# Fitting a minibinder to SsrA-binding protein

The starting design is a 71-residue minibinder that lays its second and third helices, and the loop between them, against bacterial SsrA-binding protein.

Target: MSRDVATNKKARRDYHISDTYEAGIQLRGTEVKSIREGKVNISDAFVRIEQREAFLYGCDIQPWQAAGEYFQHRPKRARRLLLHKNEILKLAQATDEKGFTLPCLRMYFKGSRVKVEFGLGKGKSHSDQRQDMKKRVEMREAEREMARFNRK

Starting binder: MIEEMLKPFKERAKKEGIEVSDDEYYNALKDVIEFLIFNAEYIDMWSEEDLMEFAIEEAVKIVLELWEAQQ

In silico complex, binder last:
């Protein structure tokens, strides 16, 4: 039995999703605790395939406040994903050659473990173009914030 | 065997002034191995070498992130 923790309504409005994929996600104990409390935002989250490795970017998991080691996770750090090797190869080709995006659609518990679902997506119609412009503004703001962090 | 694979990383870290206990390396490795076990459906075709390389690489990332947070 699975239990949704977060869903990405923005991605489903912005993209035609042709296929979905499930992945395991490598988390810190503090991140799992924050996720159990619903302190996670996946609205800007997406998957990248880099050198045959899958990573989740843009997933915001709030810090867990109780102890020093909880203090140590970065909210938007890149997180390693596990999925089948044949899926990695297929998705790398699709995103590289065909301009597909891999938005994260759901985060949920499957038993005691956190899983993510992401989709193979292409942008939508004129109404979706309006949402794409909004997303680009949000991405520029995120990039600016990352640049400030890296410079300090 | 796992300890032998970790040794080069421990030695390099020590030369760079990164002071992390063997227990922290072991705990990070244990966490990664548990992650692999709980997600076994994705790795059933992996060789033992691929599994060990993954476990070492990810454990080292955990240790380095924890050390940086203490600075």
């Amino acid at each position: 039995m699975s239990r949704d923790v977060a869903t990405n309504k923005k991605a489903r409005r912005d993209y035609h999703i042709s296929d979905t994929y499930e992945a395991g996600i490598q988390l810190r104990g503090t991140e799992v605790k924050s996720i159990r409390e619903g302190k996670v935002n996946i609205s800007d989250a997406f998957v990248r395939i880099e050198q045959r490795e899958a990573f989740l970017y843009g997933c915001d998991i709030q810090p867990w406040q109780a102890a020093g080691e909880y203090f140590q996770h970065r909210p938007k750090r890149a997180r390693r994903l596990l999925l089948h090797k044949n899926e990695i190869l297929k998705l790398a080709q699709a995103t590289d050659e065909k301009g597909f995006t891999l938005p994260c659609l759901r985060m949920y518990f499957k038993g005691s473990r956190v899983k993510v679902e992401f989709g193979l997506g292409k942008g939508k119609s004129h109404s979706d173009q309006r949402q794409d412009m909004k997303k680009r503004v949000e991405m520029r703001e995120a990039e600016r914030e990352m640049a400030r962090f890296n410079r300090k | 065997m796992i300890e032998e694979m970790l040794k080069p990383f421990k030695e390099r870290a020590k030369k760079e002034g990164i002071e992390v206990s063997d227990d922290e390396y072991y705990n990070a490795l244990k966490d990664v191995i548990e992650f692999l076990i709980f997600n076994a459906e994705y790795i059933d075709m992996w060789s033992e070498e691929d599994l060990m390389e993954f476990a070492i690489e990810e454990a080292v990332k955990i240790v380095l992130e924890l050390w940086e947070a203490q600075q």

The binder's Phe35, Tyr42, Ile43, Trp46 and Phe54 gather around Leu82 on a target strand. Farther out, acidic binder side chains pair with the target's Arg28, Arg80, Lys85 and Lys115.

Every structure and binding outcome here comes from computation, not experiment. Each trial is compared with the baseline, the best design so far, and its substitutions are kept only if they improve on it.

## Trial 1

Problem: What does p.Tyr42Asp do in the binder's second helix?

Solution: It is predicted to destabilize the complex greatly. Tyr42 hydrogen-bonds to target Glu22 and rests against Ala23, Leu82, Leu83 and His84. The variant cannot be placed reliably, but losing the ring and bringing a negative charge near Glu22 are both plausible costs.

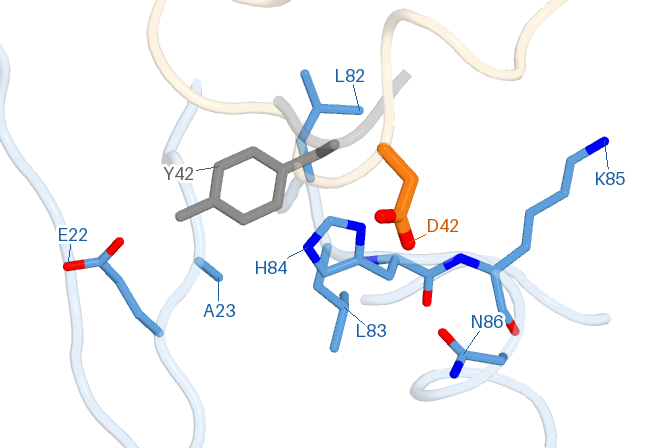
p.Tyr42Asp laid onto the baseline pose, with the old side chain gray, the new one orange and target residues, including Glu22, Leu82 and His84, blue. In every panel, a dashed line is a polar contact in that particular model; only those that persist from model to model count as bonds in the text.

## Trial 2

Problem: How does p.Glu58Gln fare in the third helix?

Solution: Predicted binding is reduced. Glu58 touches target Gln26 and forms a salt bridge with Arg80. Glutamine has a similar shape without the charge, so the bridge probably matters, although the new pose is uncertain.

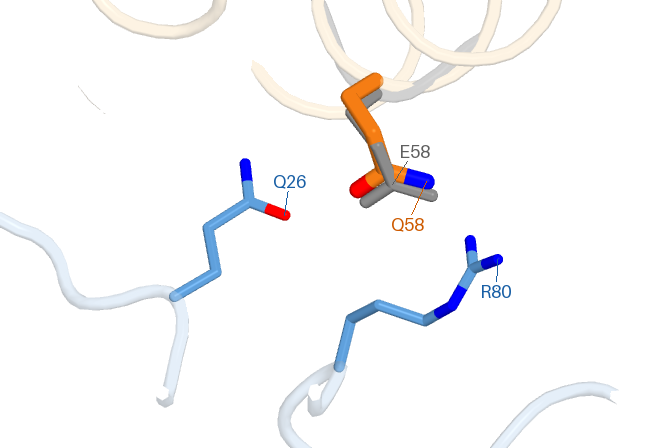
p.Glu58Gln laid onto the baseline pose beside target Gln26 and Arg80.

## Trial 3

Problem: What follows from combining p.Phe35Ile, p.Asn39Tyr and p.Ile62Leu?

Solution: The variant is predicted to bind far worse. In the baseline, Phe35 covers target Gly24, Ile25, Gln26 and Leu82, Asn39 hydrogen-bonds to target Lys115, and Ile62 only grazes the surface. With no dependable pose, the loss cannot be traced to any one substitution.

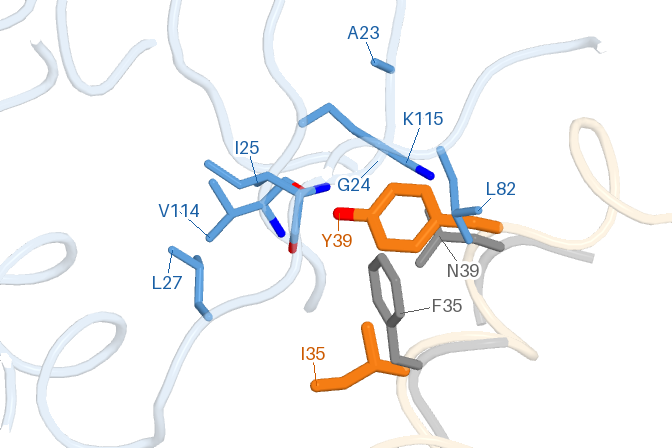
p.Asn39Tyr and p.Phe35Ile overlaid on the baseline pose near target Gly24, Ile25, Leu82 and Lys115.

## Trial 4

Problem: What happens with p.Met45Asp in the binder's loop?

Solution: Predicted binding is improved, and this becomes the baseline. Met45 has no lasting contact, whereas Asp45 sits against target His84 and Lys85 and hydrogen-bonds to the backbone of Lys85 and Asn86. Those two residues begin a helix, where exposed backbone NH groups likely suit a short, negatively charged side chain.

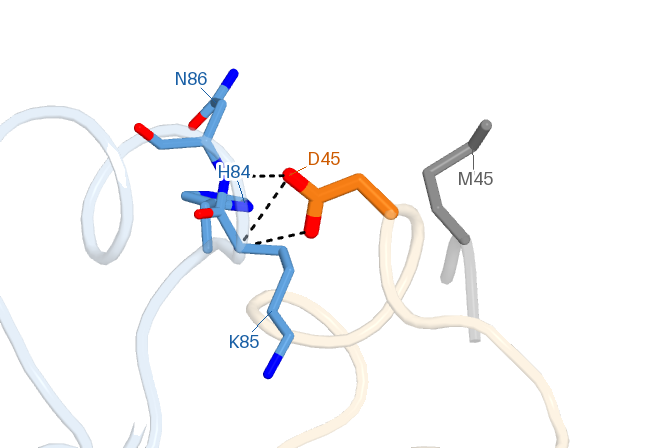
p.Met45Asp beside target His84, Lys85 and Asn86.

## Trial 5

Problem: How does the second helix respond to p.Glu41Trp?

Solution: Predicted binding is sharply reduced. In this baseline, Glu41 forms salt bridges with target Arg113 and Lys115. A bulky, neutral indole can make neither, which may explain why no convincing pose emerges.

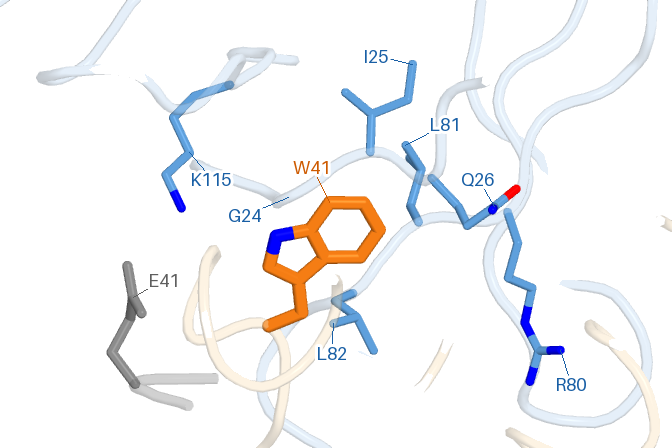
p.Glu41Trp laid onto the baseline pose, with target residues including Leu82 and Lys115.

## Trial 6

Problem: What do p.Phe38Trp, p.Glu41Gln and p.Ile62Arg do together?

Solution: They are predicted to destabilize the complex severely, leaving its arrangement unclear. Baseline Phe38 leans on target Arg113, Glu41 supplies its salt bridges, and Ile62 brushes target Arg28. Added bulk, lost charge pairing and repulsion between arginines could each contribute.

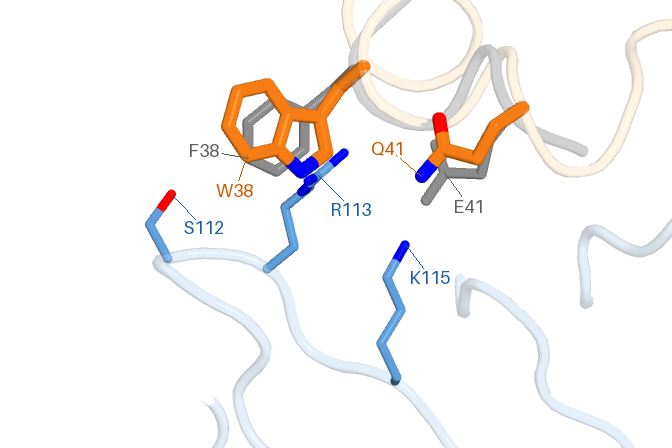
p.Glu41Gln and p.Phe38Trp overlaid on the baseline pose near target Ser112, Arg113 and Lys115.

## Trial 7

Problem: What about p.Ile43Tyr, p.Glu58Arg and p.Glu65Gln?

Solution: This combination is predicted to bind much worse. Beforehand, Ile43 touches target Leu82, Glu58 pairs with target Arg80, and Glu65 with target Arg28 and Arg77. The variant has no trustworthy pose. Reversing one charge and removing another probably suits these arginines poorly, though the larger loop residue may also interfere.

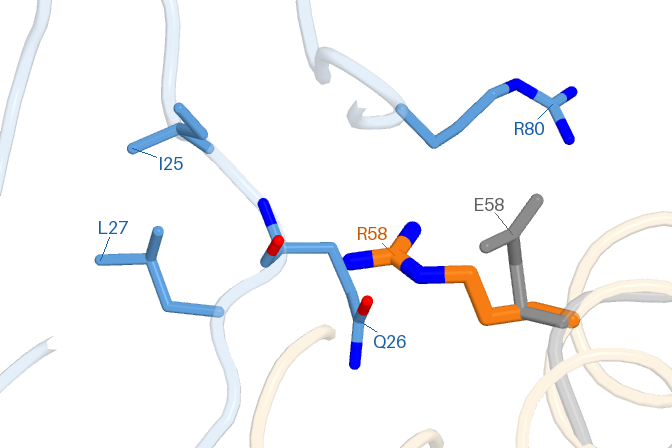
p.Glu58Arg laid onto the baseline pose near target Gln26 and Arg80.

## Trial 8

Problem: Where does p.Tyr42Ser leave the design?

Solution: Predicted binding is reduced. Ser42 still touches target Leu82 and makes a backbone-to-backbone hydrogen bond with His84, but tyrosine's contacts with Glu22, Ala23 and Lys115 disappear. Binder Phe38 also loses its backbone hydrogen bond to target Arg113. Serine's hydroxyl apparently lacks the reach of tyrosine's.

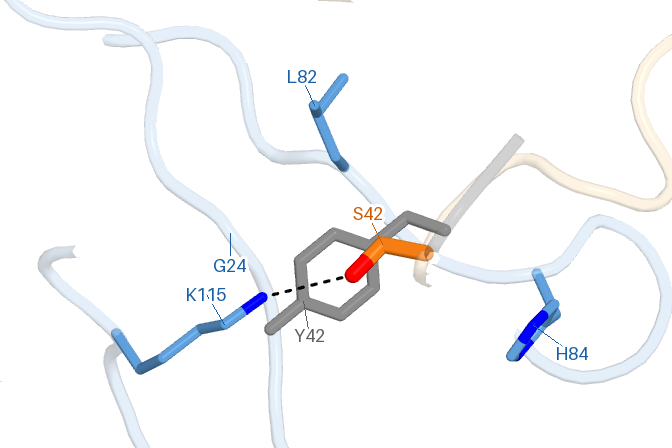
p.Tyr42Ser near target Leu82, His84 and Lys115, with the old binder laid onto the new pose.

## Trial 9

Problem: What does p.Tyr42Ala do at the same position?

Solution: It is predicted to bind worse. Alanine makes the same contacts as serine, with target Leu82 and His84, and likewise misses Glu22. Taken together, the replacements suggest that tyrosine's long, hydroxyl-tipped ring matters, without separating packing from hydrogen bonding.

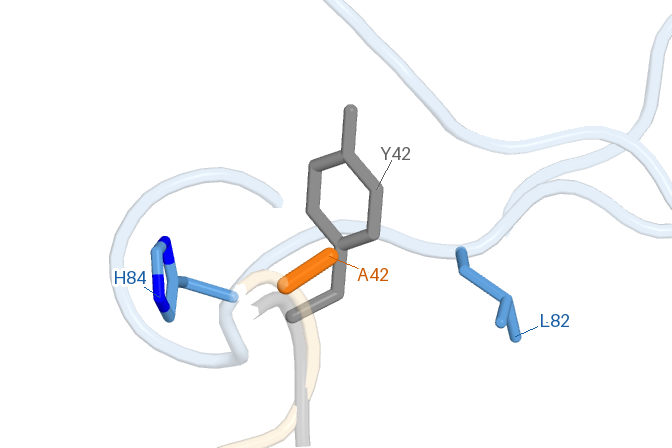
p.Tyr42Ala beside target Leu82 and His84, with the old binder laid onto the new pose.

## Trial 10

Problem: How does p.Glu58Asn compare with the baseline?

Solution: It is predicted to destabilize the complex. Where glutamate forms a salt bridge with target Arg80, the shorter, neutral asparagine scarcely reaches Arg80 or Gln26. As with glutamine, the missing charge is a likely cause.

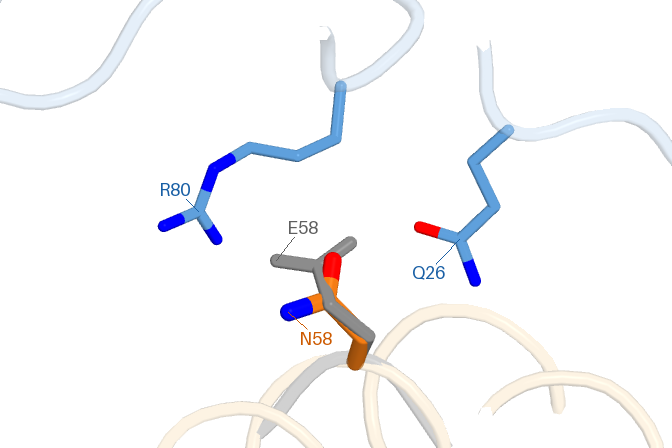
p.Glu58Asn near target Gln26 and Arg80, with the old binder overlaid on the new pose.

## Trial 11

Problem: What comes of p.Asn39Asp in the second helix?

Solution: Predicted binding is reduced. Contact with target Leu82 persists, and the hydrogen bond to target Lys115 becomes a salt bridge. That exchange looks favorable, so the contacts do not explain the result.

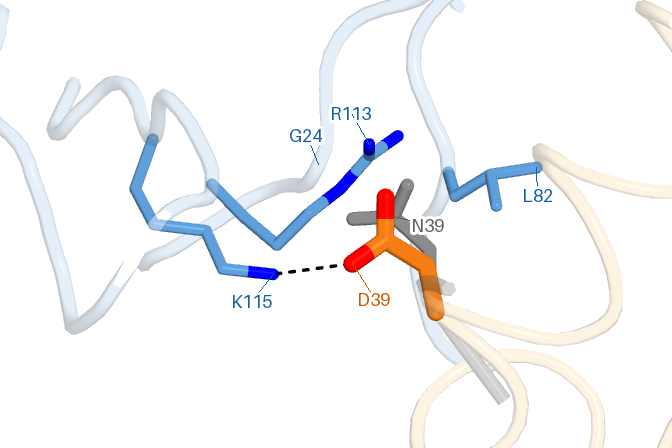
p.Asn39Asp near target Leu82, Arg113 and Lys115, with the old binder overlaid on the new pose.

## Trial 12

Problem: What does p.Asp31Glu do earlier in that helix?

Solution: It is predicted to stabilize the complex and joins the baseline. Asp31 has no consistent partner, while Glu31 lies against target Arg28 and forms a salt bridge with it. The extra methylene probably supplies the reach. Elsewhere, binder Tyr42 gains a backbone hydrogen bond to target His84, binder Asn39 leaves target Leu82, and the binder's Glu53 comes near the target's like-charged Glu53.

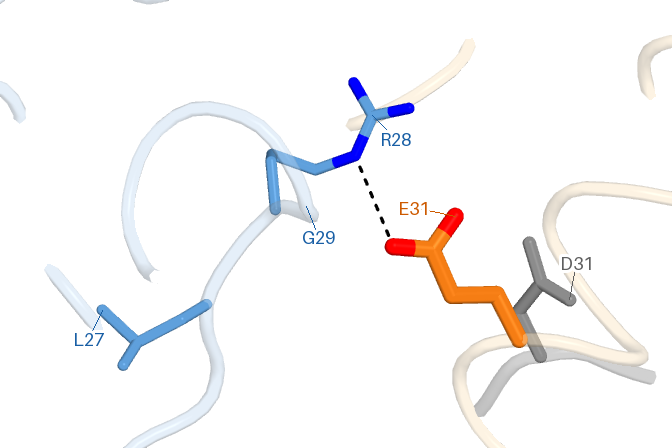
p.Asp31Glu beside target Leu27, Arg28 and Gly29.

## Trial 13

Problem: How do p.Asp50Pro, p.Phe54Leu and p.Gln70Phe fare in the third helix?

Solution: Predicted binding is greatly reduced, and the binder shifts. Pro50 gives up the salt bridge to target Lys85, Leu54 keeps target Arg80 but loses Leu82, and Phe70 loses glutamine's contact with target Tyr70. Second-helix contacts rearrange too. Proline might also disturb the helix, but the individual effects cannot be separated.

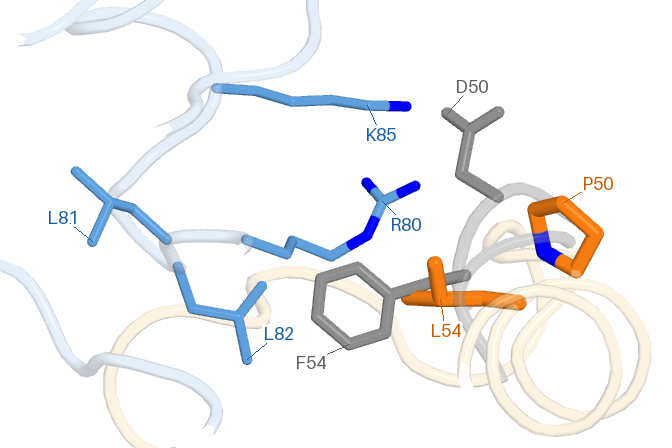
p.Phe54Leu and p.Asp50Pro near target Arg80, Leu82 and Lys85.

## Trial 14

Problem: What is the effect of p.Phe35Glu, p.Trp46Tyr and p.Ile62Lys?

Solution: The variant is predicted to bind far worse, and its placement is unresolved. Baseline Phe35 and Trp46 both touch target Leu82, Trp46 hydrogen-bonds to the backbone of target Leu83, and Ile62 meets target Arg28. A charge beside the leucine, loss of the indole or a lysine facing arginine could each be costly.

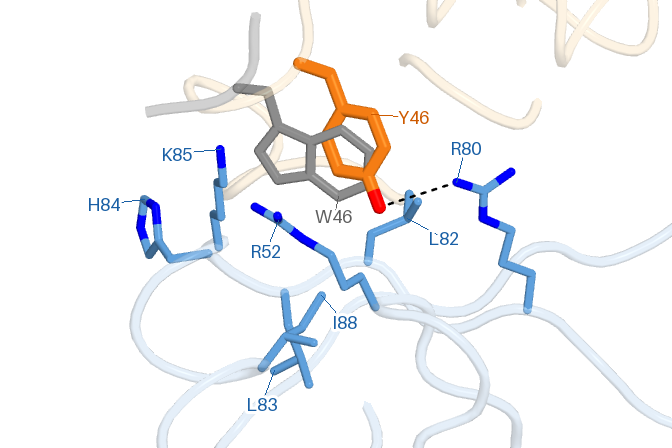
p.Trp46Tyr with target residues including Leu82, Leu83 and Lys85.

## Trial 15

Problem: What is the effect of p.Phe35Thr, p.Glu57Asp and p.Leu66Ile?

Solution: The variant is predicted to bind better, and all three enter the baseline. Thr35 gives up target Gly24 and Ile25, keeps Gln26 and Leu82, and adds a hydrogen bond to Gln26. Asp57 loses a salt bridge to target Arg80 while staying near target Glu53, and Ile66 drops leucine's faint contacts.

Elsewhere, binder Asn39 regains target Leu82 as binder Leu36 leaves it, and binder Phe38 loses its backbone hydrogen bond. Binder Glu41 switches from target Lys115 to Lys110 and gains a backbone hydrogen bond to His84. The new polar contacts may help, but no single substitution can take the credit.

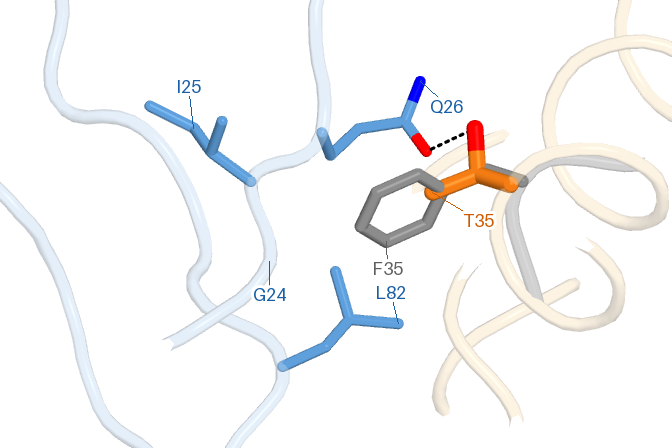
p.Phe35Thr beside target Gly24, Ile25, Gln26 and Leu82.

## Trial 16

Problem: What happens with p.Asp50Tyr in the third helix?

Solution: Predicted binding is essentially unchanged, so Asp50 stays. Like aspartate, tyrosine rests on target Lys85, and it adds hydrogen bonds to target Arg80 and the backbone of Arg52. Binder Trp46 also regains target Leu82. These extra contacts bring no clear advantage.

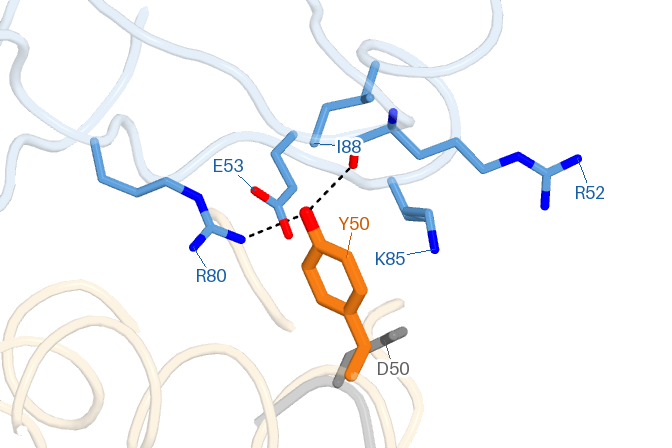
p.Asp50Tyr near target Arg52, Arg80 and Lys85.

## What this target wants from a binder

The best design comes from trial 15 and carries p.Asp31Glu, p.Phe35Thr, p.Met45Asp, p.Glu57Asp and p.Leu66Ile. It is predicted to bind far better than the start, with a confidently modelled interface.

Final binder: MIEEMLKPFKERAKKEGIEVSDDEYYNALKEVIETLIFNAEYIDDWSEEDLMEFAIDEAVKIVLEIWEAQQ

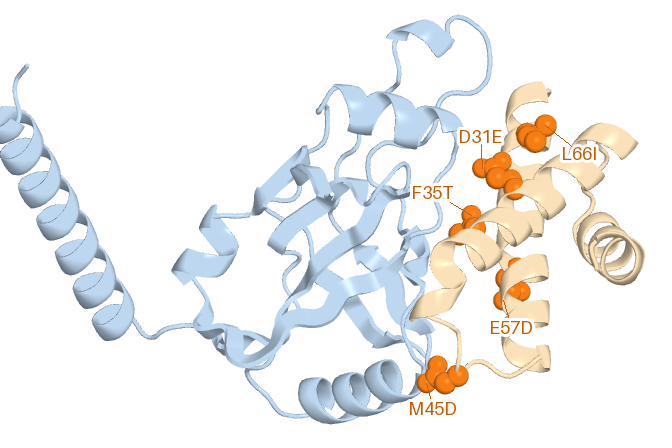
The whole final complex, with the target pale blue, the binder pale orange and side chains that differ from the start as orange spheres.

The predictions favor a largely hydrophobic center around target Leu82, formed by the binder's Tyr42, Ile43 and Phe54, with Trp46 alongside. Tyr42, which also reaches target Glu22, has the clearest support, since the others change only in combinations. Binder position 35 need not be aromatic: threonine serves there in the best design.

Around that center, they favor acids of suitable length. Binder Glu31 and Glu65 pair with target Arg28, Glu58 with target Arg80, and Glu41 with the target's basic patch around Lys110 and Lys115. In the loop, the shorter Asp45 meets the backbone of target Lys85 and Asn86.

They disfavor small replacements for binder Tyr42, neutral amides at 58, tryptophan at 41 and aspartate in place of Asn39. An added salt bridge or hydrogen bond does not by itself ensure better predicted binding.